# Fitting a minibinder to a GNAT family acetyltransferase

The surface this binder covers is a patch of loops and strands, mixing charged side chains with small hydrophobic ones, on a GNAT family acetyltransferase from Saccharopolyspora. The 91-residue minibinder meets it mainly through helices 1 and 4.

Target sequence: MTITIEPASPDSAPAQRLLQALHTEQIELYGHADPAEAVIAEFTPPHGVFLLAYFEKEPVGCGGIRTFARGVAEVRKMFVRPDQRGSGIGRRILADLEKFAADPELIGAKRIRLETGIRNTSAIGLYDSSGYAAIDSYVPGRTEVNVAREKQIG

Starting binder: DEAEVYYYMNQLNKLLNALDADPNDPKLRARLAELRPKWKEFEAAAEAFLAKLEAMSPEELRKKGFVPGDAMTQVEMLRDYRKEVEELEAQ

Here is the predicted structure of the unmutated complex.
Amino acid sequence: MTITIEPASPDSAPAQRLLQALHTEQIELYGHADPAEAVIAEFTPPHGVFLLAYFEKEPVGCGGIRTFARGVAEVRKMFVRPDQRGSGIGRRILADLEKFAADPELIGAKRIRLETGIRNTSAIGLYDSSGYAAIDSYVPGRTEVNVAREKQIG
Amino acid sequence: DEAEVYYYMNQLNKLLNALDADPNDPKLRARLAELRPKWKEFEAAAEAFLAKLEAMSPEELRKKGFVPGDAMTQVEMLRDYRKEVEELEAQ
Repeated sequence: MTITIEPASPDSAPAQRLLQALHTEQIELYGHADPAEAVIAEFTPPHGVFLLAYFEKEPVGCGGIRTFARGVAEVRKMFVRPDQRGSGIGRRILADLEKFAADPELIGAKRIRLETGIRNTSAIGLYDSSGYAAIDSYVPGRTEVNVAREKQIG
Repeated sequence: DEAEVYYYMNQLNKLLNALDADPNDPKLRARLAELRPKWKEFEAAAEAFLAKLEAMSPEELRKKGFVPGDAMTQVEMLRDYRKEVEELEAQ
């Protein structure tokens, strides 16, 4: 599979198409969704990054990571188009985000954490098979709808 | 201004992490002292930014891309870094 992954602003047109699709999927799963808009500065190097994955010039997936706390990075905005799932795109994006987080000249994190919807079984499976372990959920007001994961990377 | 806040938070985060390993390294202490004048100017801008976030309704925060608690996590991180710098300067 020929996948190209590159940094992009989350407000760029290809990023917004994917984030709108993520937003729609969240509405379908939970009846509400996080905004498709993003705080751009949180996903700007060296504090964070937003990545787009392309298959033959088509944006097929995205993901972001940001500094969360001292030594801790947080994954956000992971999405792969439904018609492109099962081909390793999400794992590829996650691997690149983990490299960004671990880089001492960028985030320099020792741990990566995230929250995802409790019914997002494909995302949970990705994180569990990528070495993430369950932790208590940490976003206020989300404990009944989210699960949390964490991975040691340094 | 918002990007500037996050940039300085990253620079301070890396410096403080290095100082955890070697708190009396004269090069790291000199770098902290170099940041101090910019930190004072930064503190005023950062507190103004934080005050804006604290005044926003949940709907306003959501429209800017924040999830619940997200803005306060960033606020808390900035205030923690301020306290750590003040503690190091008192040594």

All structures and outcomes here come from a structural model, so they are plausible predictions that no measurement has verified. Each variant makes substitutions in the current lead, the best binder so far.

## Asparagine 10 to glutamine, asparagine 17 to isoleucine, serine 57 to aspartate

On helix 1, Asn10 touches target Pro46 and hydrogen-bonds to the Leu106 backbone, while Asn17 bonds to target Arg70. Loop residue Ser57 has no steady partner. Say we engineer in these substitutions: gain, loss, or no real change in binding?

A large predicted loss. No reliable binding pose emerges, so contacts cannot explain it.

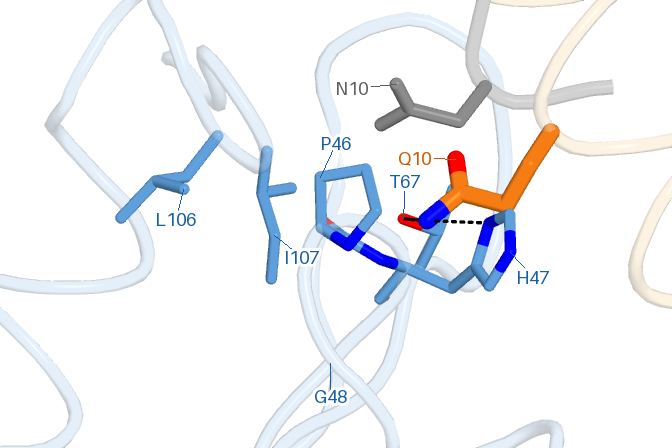
Asparagine 10 (gray) to glutamine (orange), with target residues including Pro46 and Leu106 in blue. In every panel, a dashed line is a polar contact in that particular model; the text goes by what most predictions agree on, which may be fewer bonds.

## Tyrosine 6 to alanine, aspartate 20 to glutamate

Also on helix 1, Tyr6 rests against target Ala41, Glu42 and His47, hydrogen-bonding to Glu42, and Asp20 forms a salt bridge with target Arg70. Is binding tightened or loosened?

Greatly loosened, by the look of the prediction. The binder finds no dependable placement, perhaps partly because alanine cannot fill the ring's space.

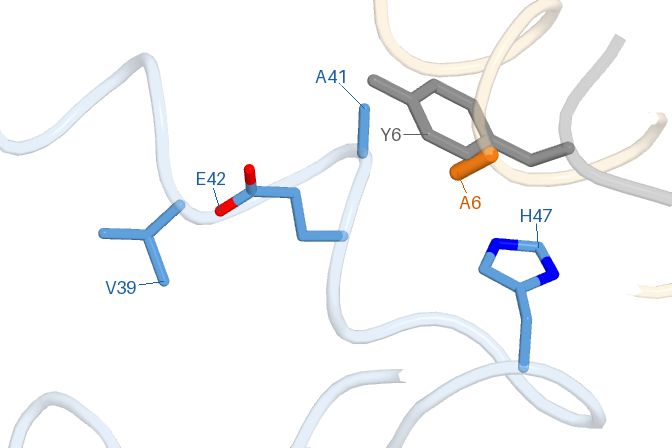
Tyrosine 6 to alanine, beside target Ala41, Glu42 and His47.

## Glutamate 2 to lysine, tyrosine 6 to arginine, tyrosine 81 to phenylalanine

Binder Glu2 and Tyr6 both touch target Ala41, and Tyr81 on helix 4 lies against target Arg70. What is the impact on binding strength?

Predicted strength falls sharply. The pose is too uncertain to show whether the added positive charges find partners.

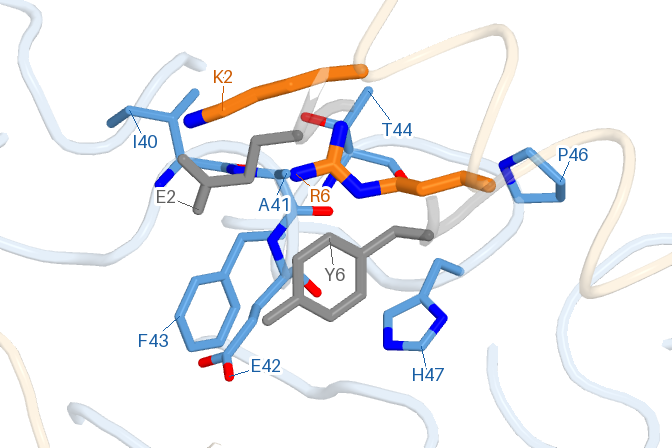
Tyrosine 6 to arginine and glutamate 2 to lysine, overlaid on the earlier pose near target Ala41, Glu42 and His47.

## Tyrosine 6 to threonine, lysine 14 to valine, aspartate 70 to glutamate

Tyr6 covers target Ala41, and Lys14 hydrogen-bonds to the target's Glu105 backbone. On helix 4, Asp70 pairs with target Arg66 and Arg76, near the like-charged Glu42 and Glu74. Will the target be bound less tightly?

Yes, far less tightly in the prediction. Without a trustworthy pose the cause stays open, and the starting design remains the current lead.

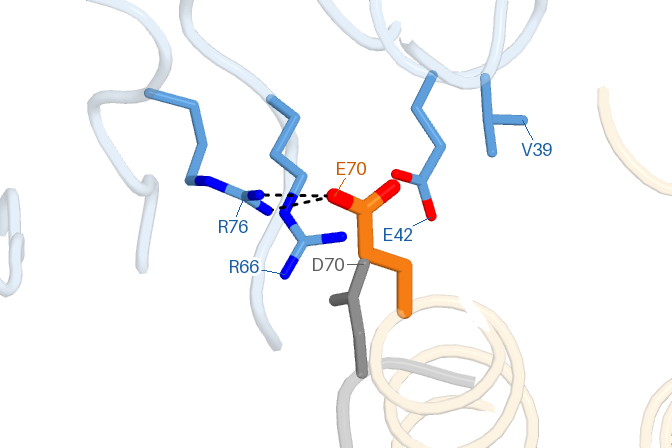
Aspartate 70 to glutamate, with target Glu42, Arg66 and Arg76.

## Asparagine 10 to glycine, alanine 18 to lysine, methionine 77 to leucine

Asn10 meets target Pro46 and Leu106, Ala18 lacks a steady contact, and Met77 on helix 4 touches target Ala69. Should this variant be considered a downgrade?

No, a predicted upgrade, and it becomes the current lead. Gly10 only grazes the target, but Lys18 forms a salt bridge with target Glu105, and Leu77 covers target Thr67 and Ala69. Binder Asn17 gains a bond to the target's Ile107 backbone, while binder Glu2 loses its contact and Lys14 its hydrogen bond. The new charge pair and broader packing may both help.

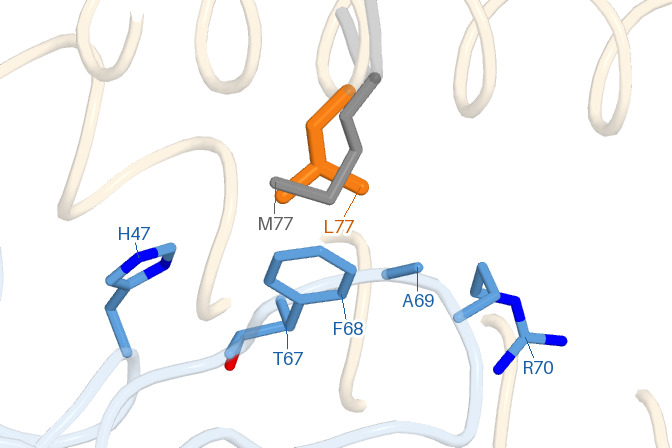
Methionine 77 to leucine, with target Thr67, Phe68 and Ala69.

## Tyrosine 6 to leucine, asparagine 17 to threonine

Tyr6 hydrogen-bonds to target Glu42, and Asn17 to target Arg70 and Ile107. Is this pair of substitutions likely to harm binding?

Yes, harm is predicted. Leu6 keeps the packing but cannot bond to Glu42, and Thr17 holds only Arg70. The missing hydrogen bonds are a plausible cause.

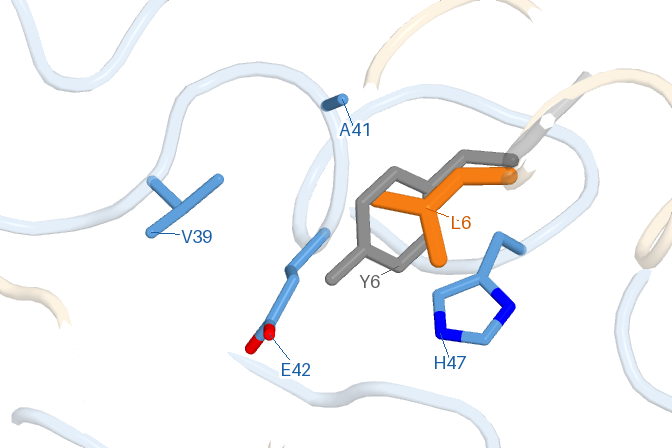
Tyrosine 6 to leucine, near target Ala41, Glu42 and His47.

## Lysine 14 to valine, glycine 69 to serine

Lys14 now leans on target Glu105, while Gly69 on helix 4 has no regular partner. Say we make both substitutions: gain, loss, or no real change?

A predicted gain, and both carry forward. Val14 nestles against target Pro46, Glu105 and Leu106, and Ser69 brushes target Val139 and Pro140. Binder Asn13 gains a bond to target Arg70, and binder Thr73 meets target Phe68. Valine probably suits the nonpolar proline and leucine; its earlier failure may reflect the substitutions accompanying it.

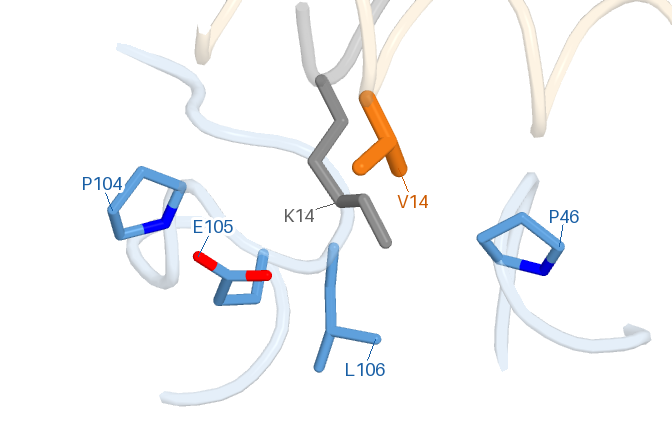
Lysine 14 to valine, with target Pro46, Glu105 and Leu106.

## Alanine 3 to glutamine, leucine 16 to phenylalanine

On helix 1, Ala3 skims target Ala41 and Leu16 rests on target Arg70. Does binding tighten or loosen?

It loosens, as modelled. Gln3 and Phe16 pack against the same partners, but binder Asn13 and Asn17 lose their bonds to Arg70. The bulkier ring may disturb that arginine.

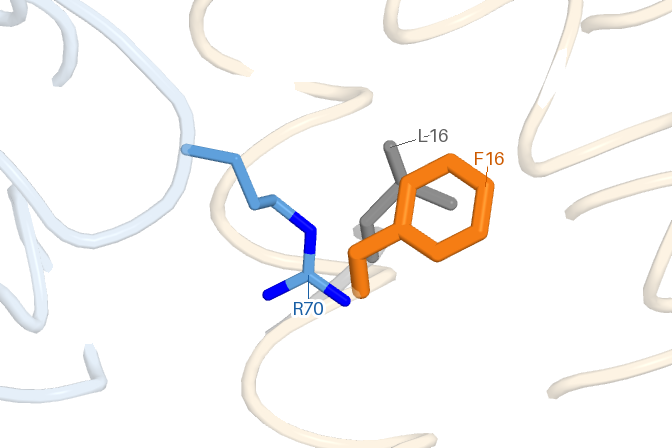
Leucine 16 to phenylalanine, beside target Arg70.

## Lysine 63 to glutamate, threonine 73 to asparagine

Lys63 on helix 3 makes no lasting contact, and Thr73 on helix 4 touches target Phe68. How is binding strength affected?

Predicted strength increases, making this the current lead. Asn73 keeps the packing and hydrogen-bonds to target Arg66 and the Phe68 backbone, while binder Glu2 regains target Ala41. Glu63 has no steady contact, so the amide, which both donates and accepts hydrogen bonds, is the likelier contributor, though it is not tested alone.

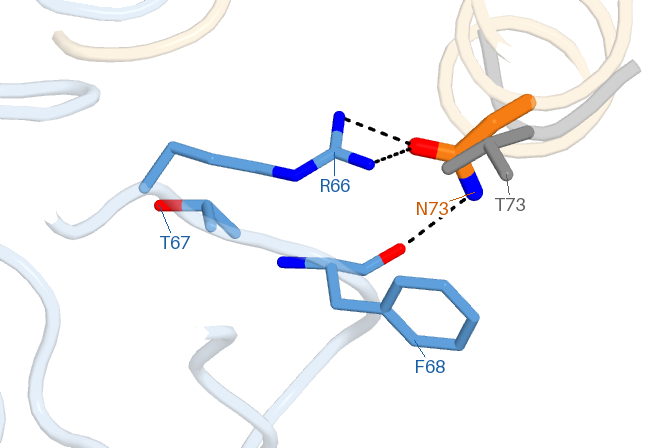
Threonine 73 to asparagine, with target Arg66, Thr67 and Phe68.

## Glutamate 2 to leucine, leucine 16 to glutamate, asparagine 73 to leucine

Glu2 touches target Ala41, Leu16 touches target Arg70, and Asn73 bonds to target Arg66 and Phe68. Will the target be held less tightly?

Yes, much less, by prediction. Glu16 gains a salt bridge to Arg70, but Leu73 makes neither hydrogen bond and Leu2 hardly reaches Ala41. Binder Tyr7 and Tyr81 also slip off target Pro46 and Arg70, respectively. The charge pair apparently cannot repay these losses.

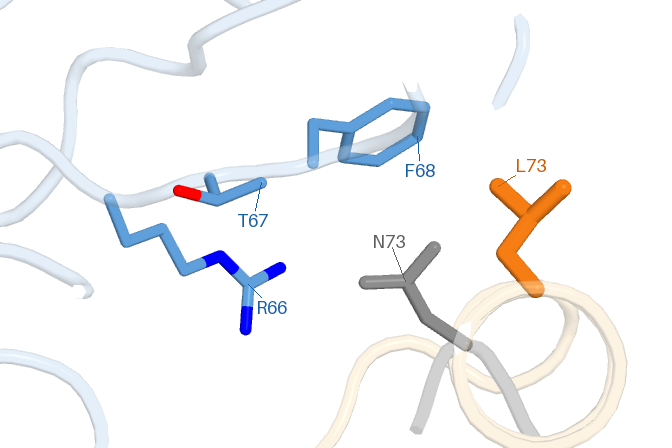
Asparagine 73 to leucine, near target Arg66, Thr67 and Phe68.

## Valine 5 to isoleucine, leucine 16 to phenylalanine

Val5 on helix 1 has no steady partner, and Leu16 lies against target Arg70. Is this a downgrade from the current lead?

Yes, a predicted downgrade. Ile5 stays unengaged and Phe16 still touches Arg70, but binder Asn13 again loses its bond there, supporting the idea that the ring crowds this site.

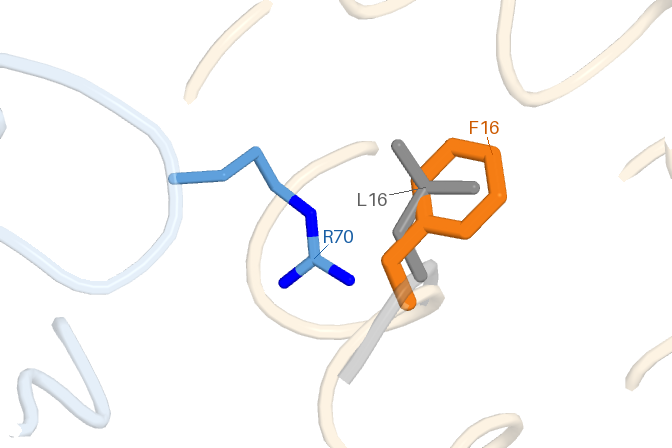
Leucine 16 to phenylalanine, with target Arg70.

## Tyrosine 6 to aspartate, leucine 77 to phenylalanine, tyrosine 81 to serine

Tyr6 covers target Ala41, Glu42 and His47, Leu77 spans target Thr67 to Ala69, and Tyr81 flanks target Arg70. Are these substitutions likely to be harmful?

Yes, they are predicted to be. Asp6 loses the like-charged Glu42, Phe77 trades target Phe68 for Arg70, and Ser81 makes no steady contact. Removing both tyrosine rings probably costs useful packing.

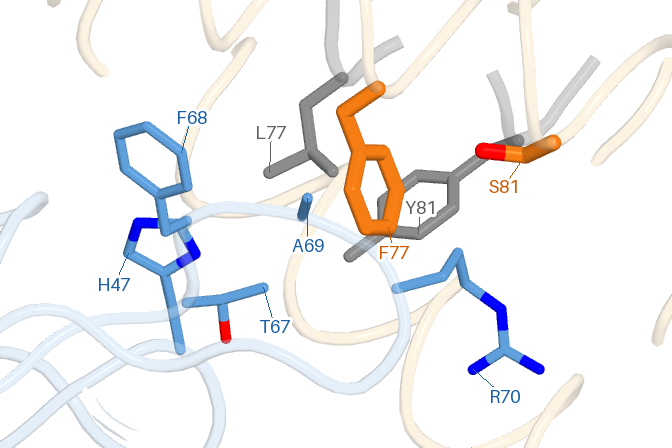
Leucine 77 to phenylalanine and tyrosine 81 to serine, near target Thr67, Ala69 and Arg70.

## Glutamate 2 to arginine, glutamate 84 to glutamine

Glu2 touches target Ala41, and Glu84 on helix 4 forms a salt bridge with target Arg70. Say we replace both: gain, loss, or no real change?

No real change is predicted, and the current lead stays. Arg2 merely brushes target Val39. Gln84 packs against Arg70 and hydrogen-bonds to it, which may compensate for the salt bridge.

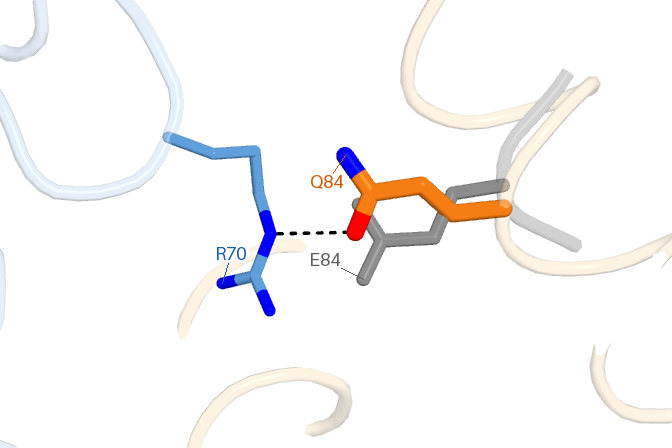
Glutamate 84 to glutamine, beside target Arg70.

## Tyrosine 6 to phenylalanine, asparagine 17 to phenylalanine, asparagine 73 to serine

Tyr6 sits on target Ala41, Glu42 and His47. Asn17 bonds to target Arg70 and Ile107, and Asn73 to target Arg66 and Phe68. Is binding tightened or loosened?

Loosened, the prediction suggests. Phe6 preserves the packing, Phe17 shifts to target Pro104 and Gly108, and Ser73 scarcely reaches its partners. Losing the asparagines' bonds probably outweighs new ones from binder Gln74 to target His47 and Thr67.

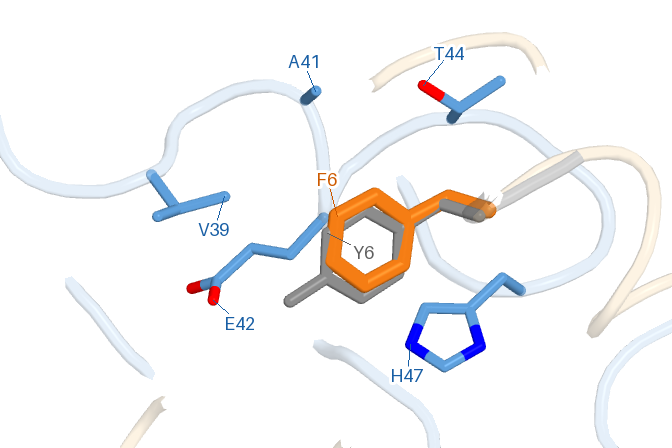
Tyrosine 6 to phenylalanine, with target Ala41, Glu42 and His47.

## Lysine 18 to asparagine, aspartate 70 to asparagine

Lys18 pairs with target Glu105, and Asp70 with target Arg76, close to Glu42. What happens to binding strength?

Computed strength decreases. Both asparagines make only glancing contact, suggesting that the salt bridges are worth more than relief from repulsion by target Glu42.

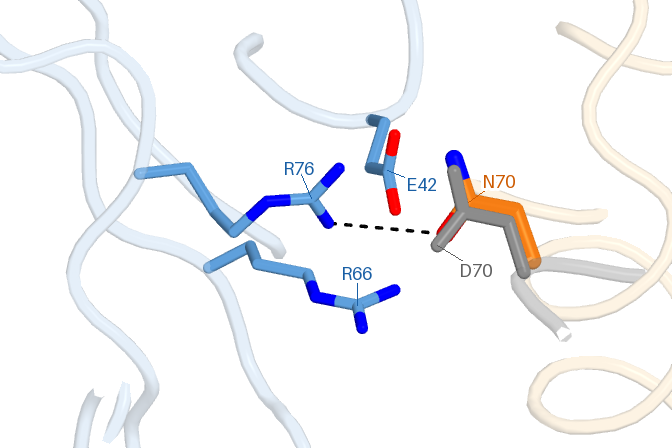
Aspartate 70 to asparagine, near target Glu42, Arg66 and Arg76.

## Methionine 9 to leucine, valine 14 to glycine, leucine 16 to arginine

On helix 1, Met9 grazes target His47, Val14 meets target Pro46, Glu105 and Leu106, and Leu16 touches target Arg70. Will the target be bound less tightly?

Yes, far less tightly as modelled, with no credible pose. Possibly glycine removes packing and loosens the helix, while the new arginine repels Arg70.

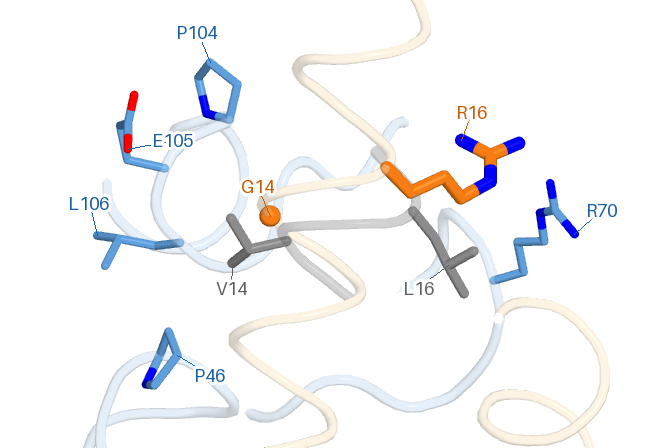
Valine 14 to glycine and leucine 16 to arginine, with target Pro46, Arg70 and Leu106.

## What this target wants from a binder

The best design is the variant that introduces lysine 63 to glutamate and threonine 73 to asparagine. It inherits Gly10, Val14, Lys18, Ser69 and Leu77, and is predicted to be far better than the start.

Final binder: DEAEVYYYMGQLNVLLNKLDADPNDPKLRARLAELRPKWKEFEAAAEAFLAKLEAMSPEELREKGFVPSDAMNQVELLRDYRKEVEELEAQ

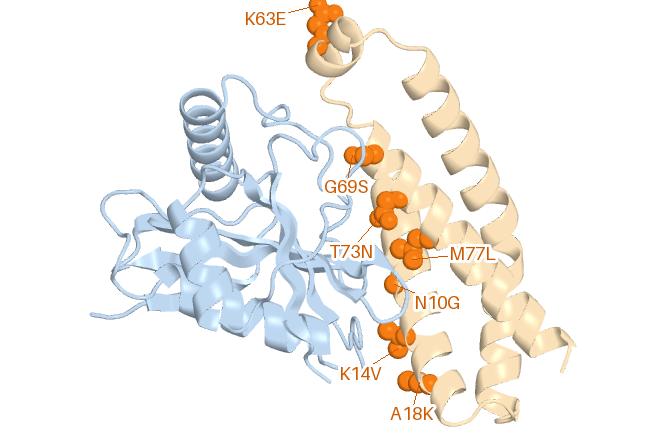
The final complex, with the target pale blue, the binder pale orange and side chains that differ from the start as orange spheres.

The predictions favor surrounding target Arg70 with packing from binder Leu16 and Tyr81, hydrogen bonds from Asn13 and Asn17, and negative charge from Asp20 and Glu84, although glutamine seems tolerated at 84. Elsewhere on helix 1, they favor tyrosine at 6 against target Ala41, Glu42 and His47, a compact hydrophobic residue at 14 against target Pro46 and Leu106, and a positive charge at 18 for target Glu105. On helix 4, they favor aspartate at 70 for target Arg76, an amide at 73 for target Arg66 and Phe68, and leucine at 77 across target Thr67 to Ala69.

They disfavor replacing binder Tyr6, Asn17 or Asn73, putting a ring or a charge at 16, stripping the side chain from 14, and neutralizing 18 and 70 together. Because every variant combines substitutions, each preference for a single position remains an inference.